# Side-chain preferences of a minibinder against a NadR/Ttd14 AAA domain-containing protein

The target is a NadR/Ttd14 AAA domain-containing protein from Dothideomycetes, possibly represented here by a single domain, and the binder is an 80-residue minibinder with four helices.

Target sequence: MSNAAPKNIFIIGAQCTGKTTLVEALADFYASRQVEPPPKIVSEVARNVMRRVDIHRHDIANTPERCLVLQEAIIQAQYDAESDLEVRRSWYISDRSGLDPVVYARLLVGEEGKQRLLELPTYSILEERMKQGLVFVCEAGCSWLVDDGTRLMPKDQEEWRRIDQAFRQLLQERGIEYVLVPSSVVGMRDRVDIVVKHF

Starting binder: SKKPSEEEIREVALAFTSDDDLEEDKKYIDAFAEVIAKFSGNYPKIKEKARERFDSEEEKEKAEEILEEYRLAMIILGIN

Computed backbone of the complex, before any changes:
Amino acid sequence: MSNAAPKNIFIIGAQCTGKTTLVEALADFYASRQVEPPPKIVSEVARNVMRRVDIHRHDIANTPERCLVLQEAIIQAQYDAESDLEVRRSWYISDRSGLDPVVYARLLVGEEGKQRLLELPTYSILEERMKQGLVFVCEAGCSWLVDDGTRLMPKDQEEWRRIDQAFRQLLQERGIEYVLVPSSVVGMRDRVDIVVKHF
Amino acid sequence: SKKPSEEEIREVALAFTSDDDLEEDKKYIDAFAEVIAKFSGNYPKIKEKARERFDSEEEKEKAEEILEEYRLAMIILGIN
């Protein structure tokens, strides 16, 4: 272990790709190795935002301005959560990132929605933090998640692949380097090893 | 893997449905919260089972519409 603070880790990608279980496994890995300081976990950011917004269920797909209000609020909440940890000199593993709202704004609203979020000063800071950290994309198409019917909120394989490509395209456009966690790597130990070896 | 509970699904419903709408929408929300909790991860099955809770085609179509709106909300919010 070096004396330098560990780089922050961002685990991102489409739904149903094992992100949350990987984040939990990483937390367990660092605890078992007694890494000091231990990482903090950033999660549940978007869920906390929904308690504070006045957005109706149909607005997400049908009212672009209100969809963007939600995505801006999520970006702000991610910024606040990361900044609290930065002030406390804590390093962290983030389940999702500031990029996720921009991906969904592009998919639901279009290029103008994407551009509006990219122009937020808070987004600029979040993006710089990702560039200074380690970013991992969990690849869609995990056959081992699909067979039991669990957690497939994308309506089909095509939507799943399209969301996955949207993440990768935006990362490339923004010049954010990332490591793929391939869908073919099934074992959680092997998935953890992919992350840890870059650490 | 982690299924959403009925409670989590209703939490999304409360966040994204006005108080005025909730009373009229309750039967649809109850139907899909129960179905999602039982059949999570299989959207075609969830849609089929949510529709089966109603007799009229008008109600079935409304149930699908509300279900799709909550599905998108869950995706954006990271509720798997």

On one side of the site, target Met50, Ile55, Ile60 and Leu70 offer a hydrophobic surface bordered by Arg47, Arg51 and Arg57. Elsewhere the target presents Gln15, Tyr104, a loop spanning Asp147 to Lys155, and the acidic Glu159. The starting binder engages these regions mainly through helices 1 and 4.

All structures and binding outcomes described here come from computational prediction, not measurement. Each mutant is built on and compared with the incumbent, the best design so far. Edits always refer to the binder.

## Helix 4 and its surroundings

The mutant Phe39Ile/Arg71Lys is a far poorer predicted binder than the starting design. Binder Arg71 originally hydrogen-bonds to the backbone of target Met153 and pairs with target Glu159, while binder Phe39 only grazes the target. Lysine may be unable to reproduce arginine's interactions, but the mutant cannot be placed reliably, and either edit could be responsible.

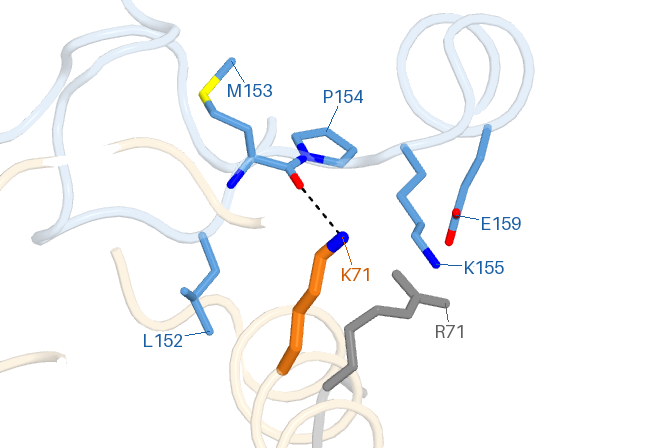
Arg71Lys, with the old side chain in gray, the new one in orange, and target residues including Met153, Lys155 and Glu159 in blue. The close-ups each come from a single predicted structure, whose polar contacts are dashed; the description keeps to bonds found in a majority of the models.

Ile76Asn leaves predicted affinity about the same and is not kept. The isoleucine lies against target Ile60, Leu70 and Tyr104, whereas the asparagine meets target Leu108. Tolerance of a polar replacement suggests that those hydrophobic contacts are not essential.

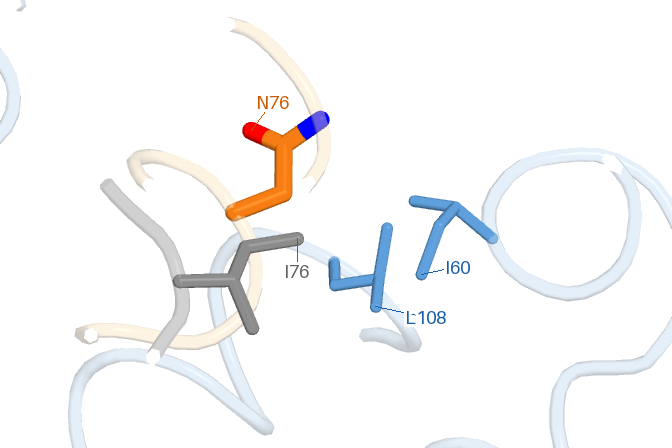
Ile76Asn near target Ile60 and Leu108, with the old binder superimposed on the new pose.

With Ile75Ser, predicted affinity is lower. Serine hydrogen-bonds to target Gln15 but gives up the isoleucine's packing against target Gln15, Tyr104 and Met153. Nonpolar bulk therefore appears to matter more here than at the neighbouring position.

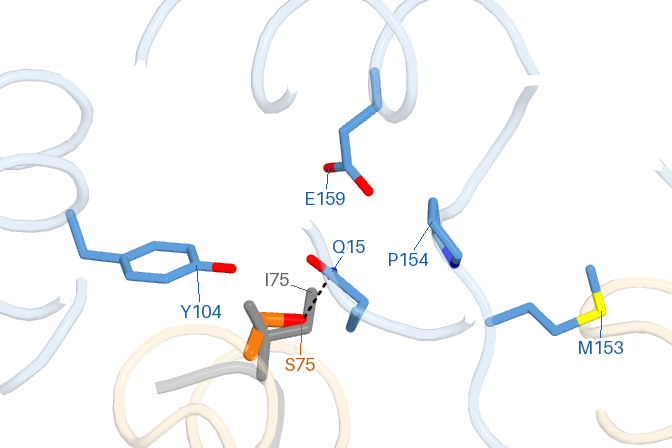
Ile75Ser beside target Gln15, Tyr104 and Met153.

Ser40Gly/Leu77Ile is a better predicted binder and becomes the incumbent. Binder Ile77 retains the leucine's contacts with target Ala46 and Met50 and adds target Arg47, while binder position 40 stays at the fringe of the interface. The branched isoleucine may fit better, or glycine may relax its loop; the two effects cannot be separated.

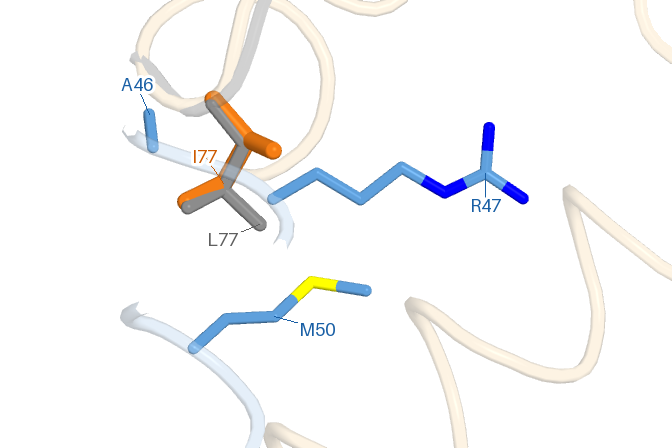
Leu77Ile against target Ala46, Arg47 and Met50.

## Around target Arg57 and Lys155

Glu8Val/Phe16Tyr/Ile79Leu is much less likely to bind, by the model. Valine forfeits the salt bridge to target Arg47, although binder position 79 still contacts that arginine. Tyrosine keeps the backbone hydrogen bond to target Arg57 but loses target Ile60 and Leu70, perhaps because its hydroxyl suits that hydrophobic surface poorly.

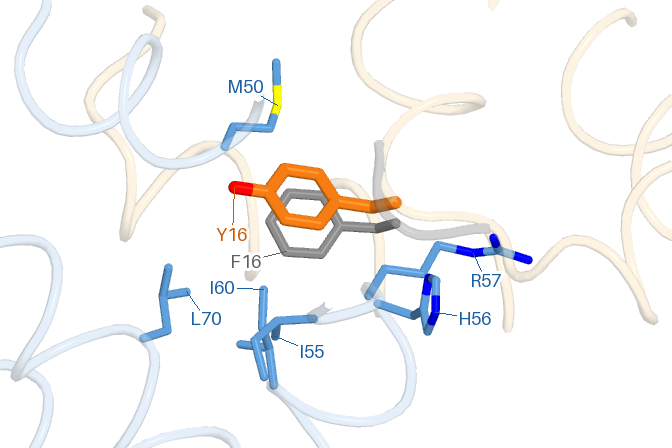
Phe16Tyr among target Met50, Ile55, Arg57, Ile60 and Leu70.

Predicted affinity for Arg71Tyr/Ile75Arg is far lower. Tyrosine cannot maintain the salt bridge to target Glu159. The new binder Arg75 takes it over but lacks the isoleucine's contact with target Tyr104, so relocating the charge apparently does not replace the original arrangement.

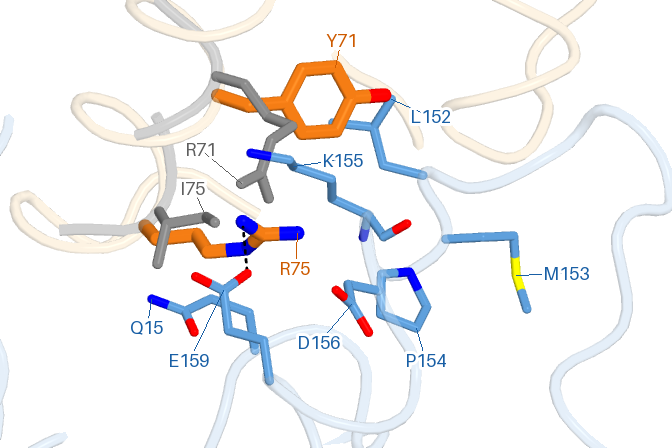
Arg71Tyr/Ile75Arg near target Gln15, Lys155 and Glu159.

Glu69Gln gives higher predicted affinity and is carried forward. The glutamate forms a salt bridge with target Arg57 and a hydrogen bond with target His58; glutamine instead hydrogen-bonds to that arginine and rests against it and target Ala61. A neutral amide seems sufficient here, though the contacts do not clearly explain why it is preferred.

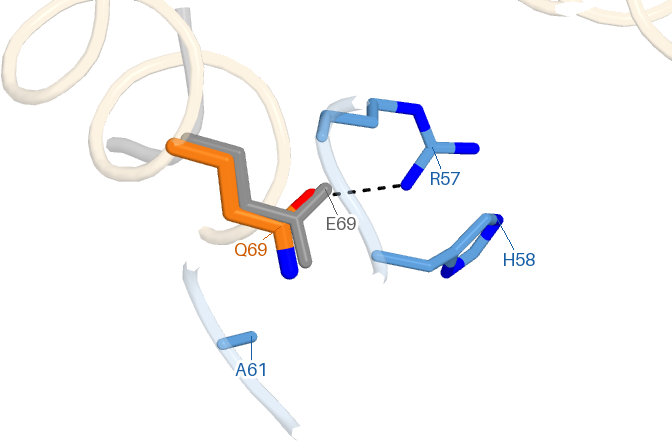
Glu69Gln beside target Arg57, His58 and Ala61.

Lys2Arg/Phe16Met/Ile76Ala is a poorer predicted binder. Arginine preserves a salt bridge to target Glu24, but the other edits shrink the hydrophobic interface. Of the phenylalanine's packing partners, methionine retains only target Met50, and alanine no longer reaches target Leu70 or Leu108. Given the earlier tolerance at binder position 76, the missing ring is the likelier cause.

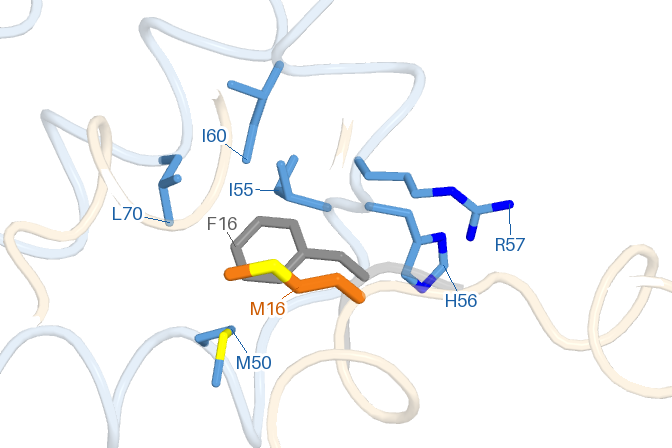
Phe16Met with target Met50, Ile55, Arg57, Ile60 and Leu70.

By the model, Lys3Arg/Tyr43Trp/Ile66Met is more likely to bind, and it replaces the incumbent. Neither binder Lys3 nor Tyr43 has a persistent target contact beforehand. The arginine now lies along target Gly149, Thr150 and Arg151, with a backbone hydrogen bond to the threonine. The tryptophan hydrogen-bonds to the backbone of target Met153 and leans on target Lys155. Methionine simply maintains contact with target Arg57, so a firmer hold on the target loop is a plausible explanation, although no edit is isolated.

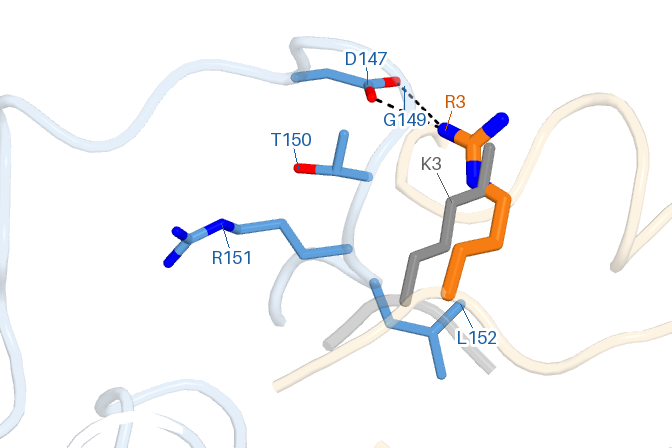
Lys3Arg along target Gly149, Thr150, Arg151 and Leu152.

## The surfaces at target Met50 and Tyr104

Glu8Ala/Ala15Val/Gly40Lys has lower predicted affinity. Alanine removes the salt bridge to target Arg47, valine extends from target Met50 to Arg51, and lysine finds no lasting partner. The lost charge pair or crowding by valine could account for the decline.

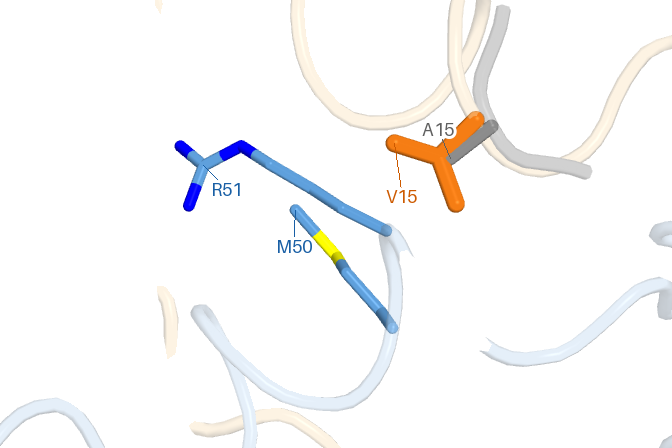
Ala15Val facing target Met50 and Arg51.

Ala15Gln/Arg71Phe/Ile75Leu is a much poorer predicted binder. The glutamine still meets target Met50, and leucine keeps the isoleucine's contacts while adding target Ile163. Phenylalanine, however, cannot pair with target Glu159, and binder Trp43 loses its hydrogen bond to target Met153. These polar losses may outweigh the added packing.

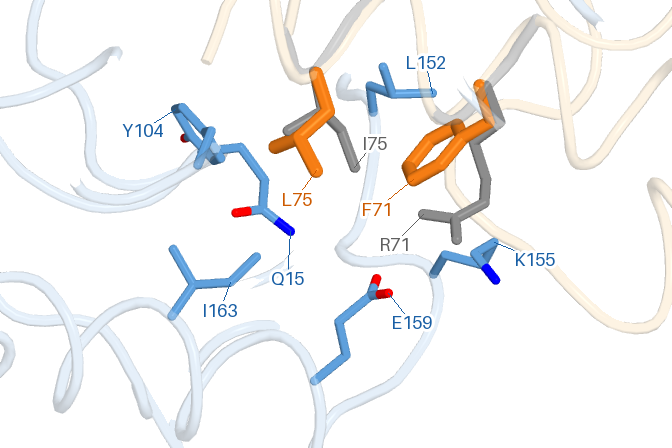
Arg71Phe/Ile75Leu among target Tyr104, Lys155, Glu159 and Ile163.

Ala73Phe is about as likely to bind as the incumbent, by the model, and is not adopted. Where alanine just brushes target Ile60, the ring contacts target Ile55, His56, Arg57, Ile60 and Leu70. Binder Phe16 meanwhile loses target Arg57 and Ile60, suggesting that the two rings compete for one surface.

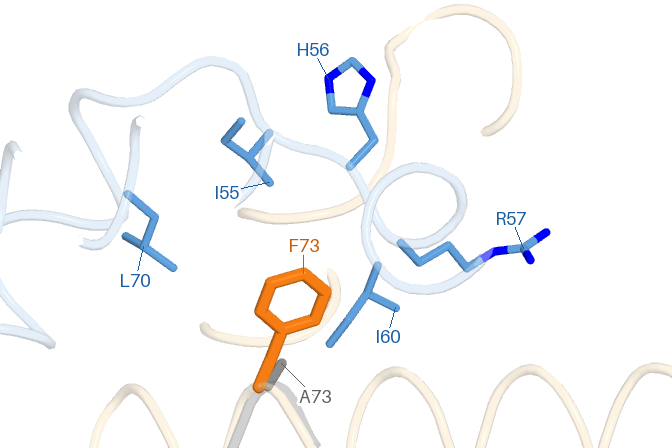
Ala73Phe with target Ile55, His56, Arg57, Ile60 and Leu70.

For Lys2Met/Phe16Trp/Met66Ile, predicted affinity is much lower. Methionine gains target Leu145, tryptophan keeps most of the phenylalanine's contacts, and isoleucine still meets target Arg57, so the local contacts explain little. Elsewhere, binder Glu11 loses its salt bridge to target Arg47 and binder Trp43 its hydrogen bond, possibly because the larger ring alters how the binder sits.

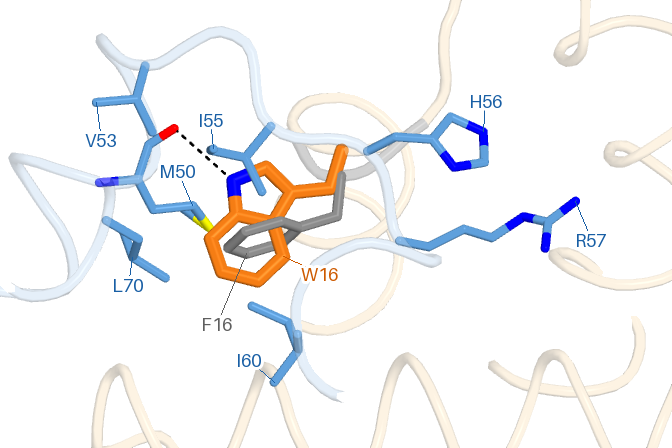
Phe16Trp among target Met50, Ile55, His56, Arg57 and Leu70.

The model finds Val12Glu/Glu68Leu/Ile75Val far less likely to bind. It yields no dependable pose, leaving only the old contacts to interpret. The edits put a charge where binder Val12 meets target Met50, remove the acid that pairs with target Lys155, and shorten the side chain against target Gln15 and Tyr104. Any of these could contribute.

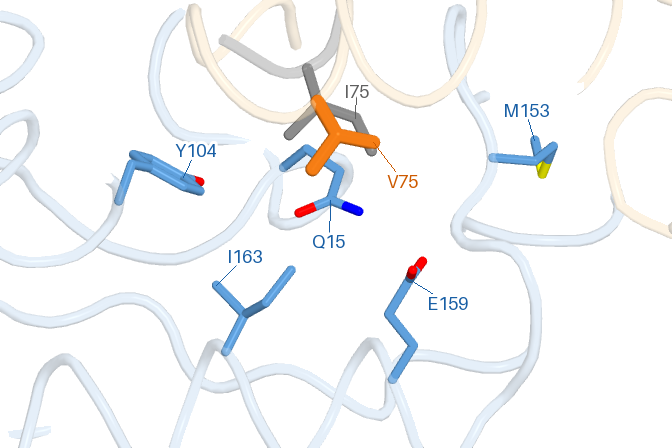
Ile75Val near target Gln15, Tyr104 and Met153.

Arg71Gly/Ile77Gln is a far poorer predicted binder, and its pose shifts. Glycine abandons target Lys155 and Glu159. Glutamine leaves the isoleucine's place at target Ala46, Arg47 and Met50, instead hydrogen-bonding to target Gln71 and touching target Ile74 and Tyr104. Removing a charged and a hydrophobic anchor together probably lets the binder slide.

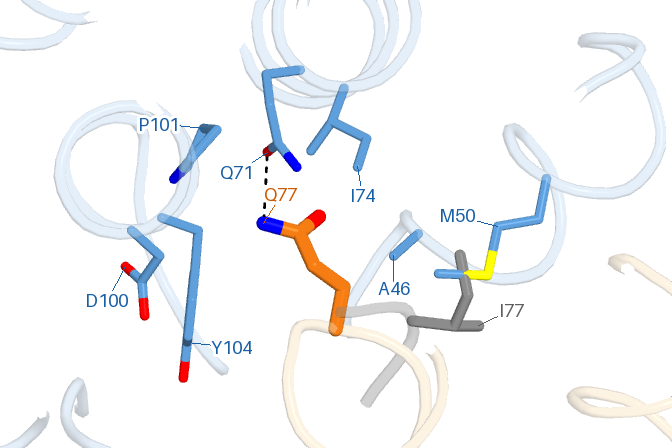
Ile77Gln with target Ala46, Met50, Gln71, Ile74 and Tyr104.

Ala15Pro alone makes predicted affinity far lower. Proline still contacts target Met50, but binder Glu11 and Val12 no longer do. Lacking a backbone amide hydrogen, proline probably distorts helix 1 and so disturbs its neighbours.

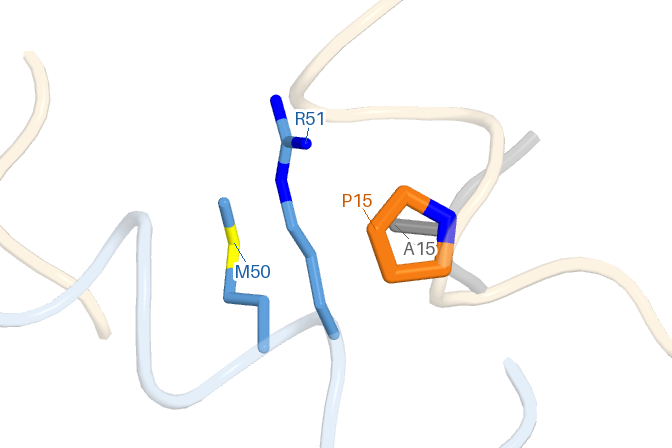
Ala15Pro beside target Met50 and Arg51.

Ser1Thr/Ala15Ile/Met66Gln is much less likely to bind, according to the model. Threonine firms up a glancing contact with target Cys16, isoleucine reaches target Arg51 as well as Met50, and glutamine remains against target Arg57. Binder Phe16 loses target Leu70, which may reflect crowding by the adjacent isoleucine, but the contacts hardly explain so large a decline.

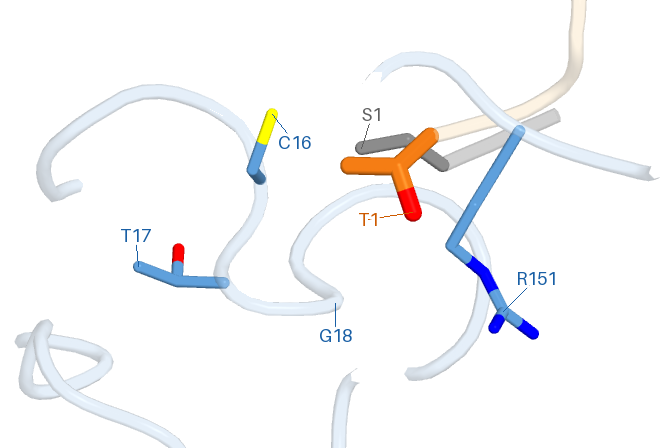
Ser1Thr near target Cys16, Thr17, Gly18 and Arg151.

## The interface as a whole

The best design carries Lys3Arg/Ser40Gly/Tyr43Trp/Ile66Met/Glu69Gln/Leu77Ile. It is a far better predicted binder than the starting design, and its interface is modelled with confidence.

Its sequence is: SKRPSEEEIREVALAFTSDDDLEEDKKYIDAFAEVIAKFGGNWPKIKEKARERFDSEEEKEKAEEMLEQYRLAMIIIGIN

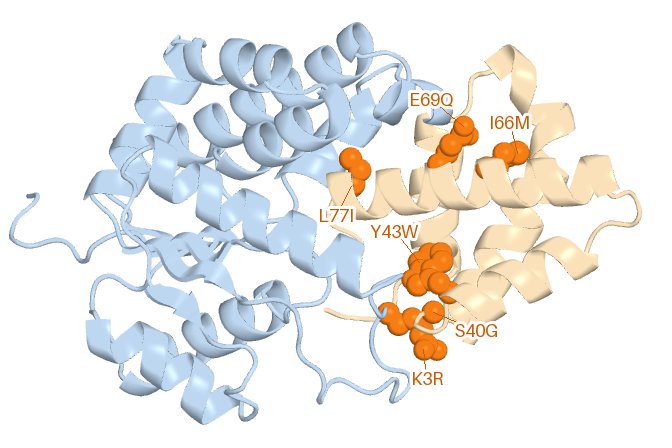
The final complex, with the target in pale blue, the binder in pale orange, and side chains that differ from the start as orange spheres.

The predictions favor a closely fitted hydrophobic centre: binder Phe16 across target Met50, Ile55, Ile60 and Leu70, binder Val12, Ala15 and Ile77 around target Met50, and binder Ile75 against target Gln15 and Tyr104. At the rim they favor complementary charges, notably binder Glu8 opposite target Arg47 and binder Arg71 opposite target Glu159, but a neutral binder Gln69 beside target Arg57. Binder Arg3 and Trp43, introduced with Met66, extend the interface along the target loop. Binder positions 73 and 76 each tolerate a very different side chain without predicted gain.

Single edits show that the predictions disfavor proline at binder position 15 and the small, polar serine at 75. Combined edits argue, less directly, against enlarging binder Ala15, replacing Phe16 even with another aromatic residue, substituting Arg71, or removing the charge of Glu8.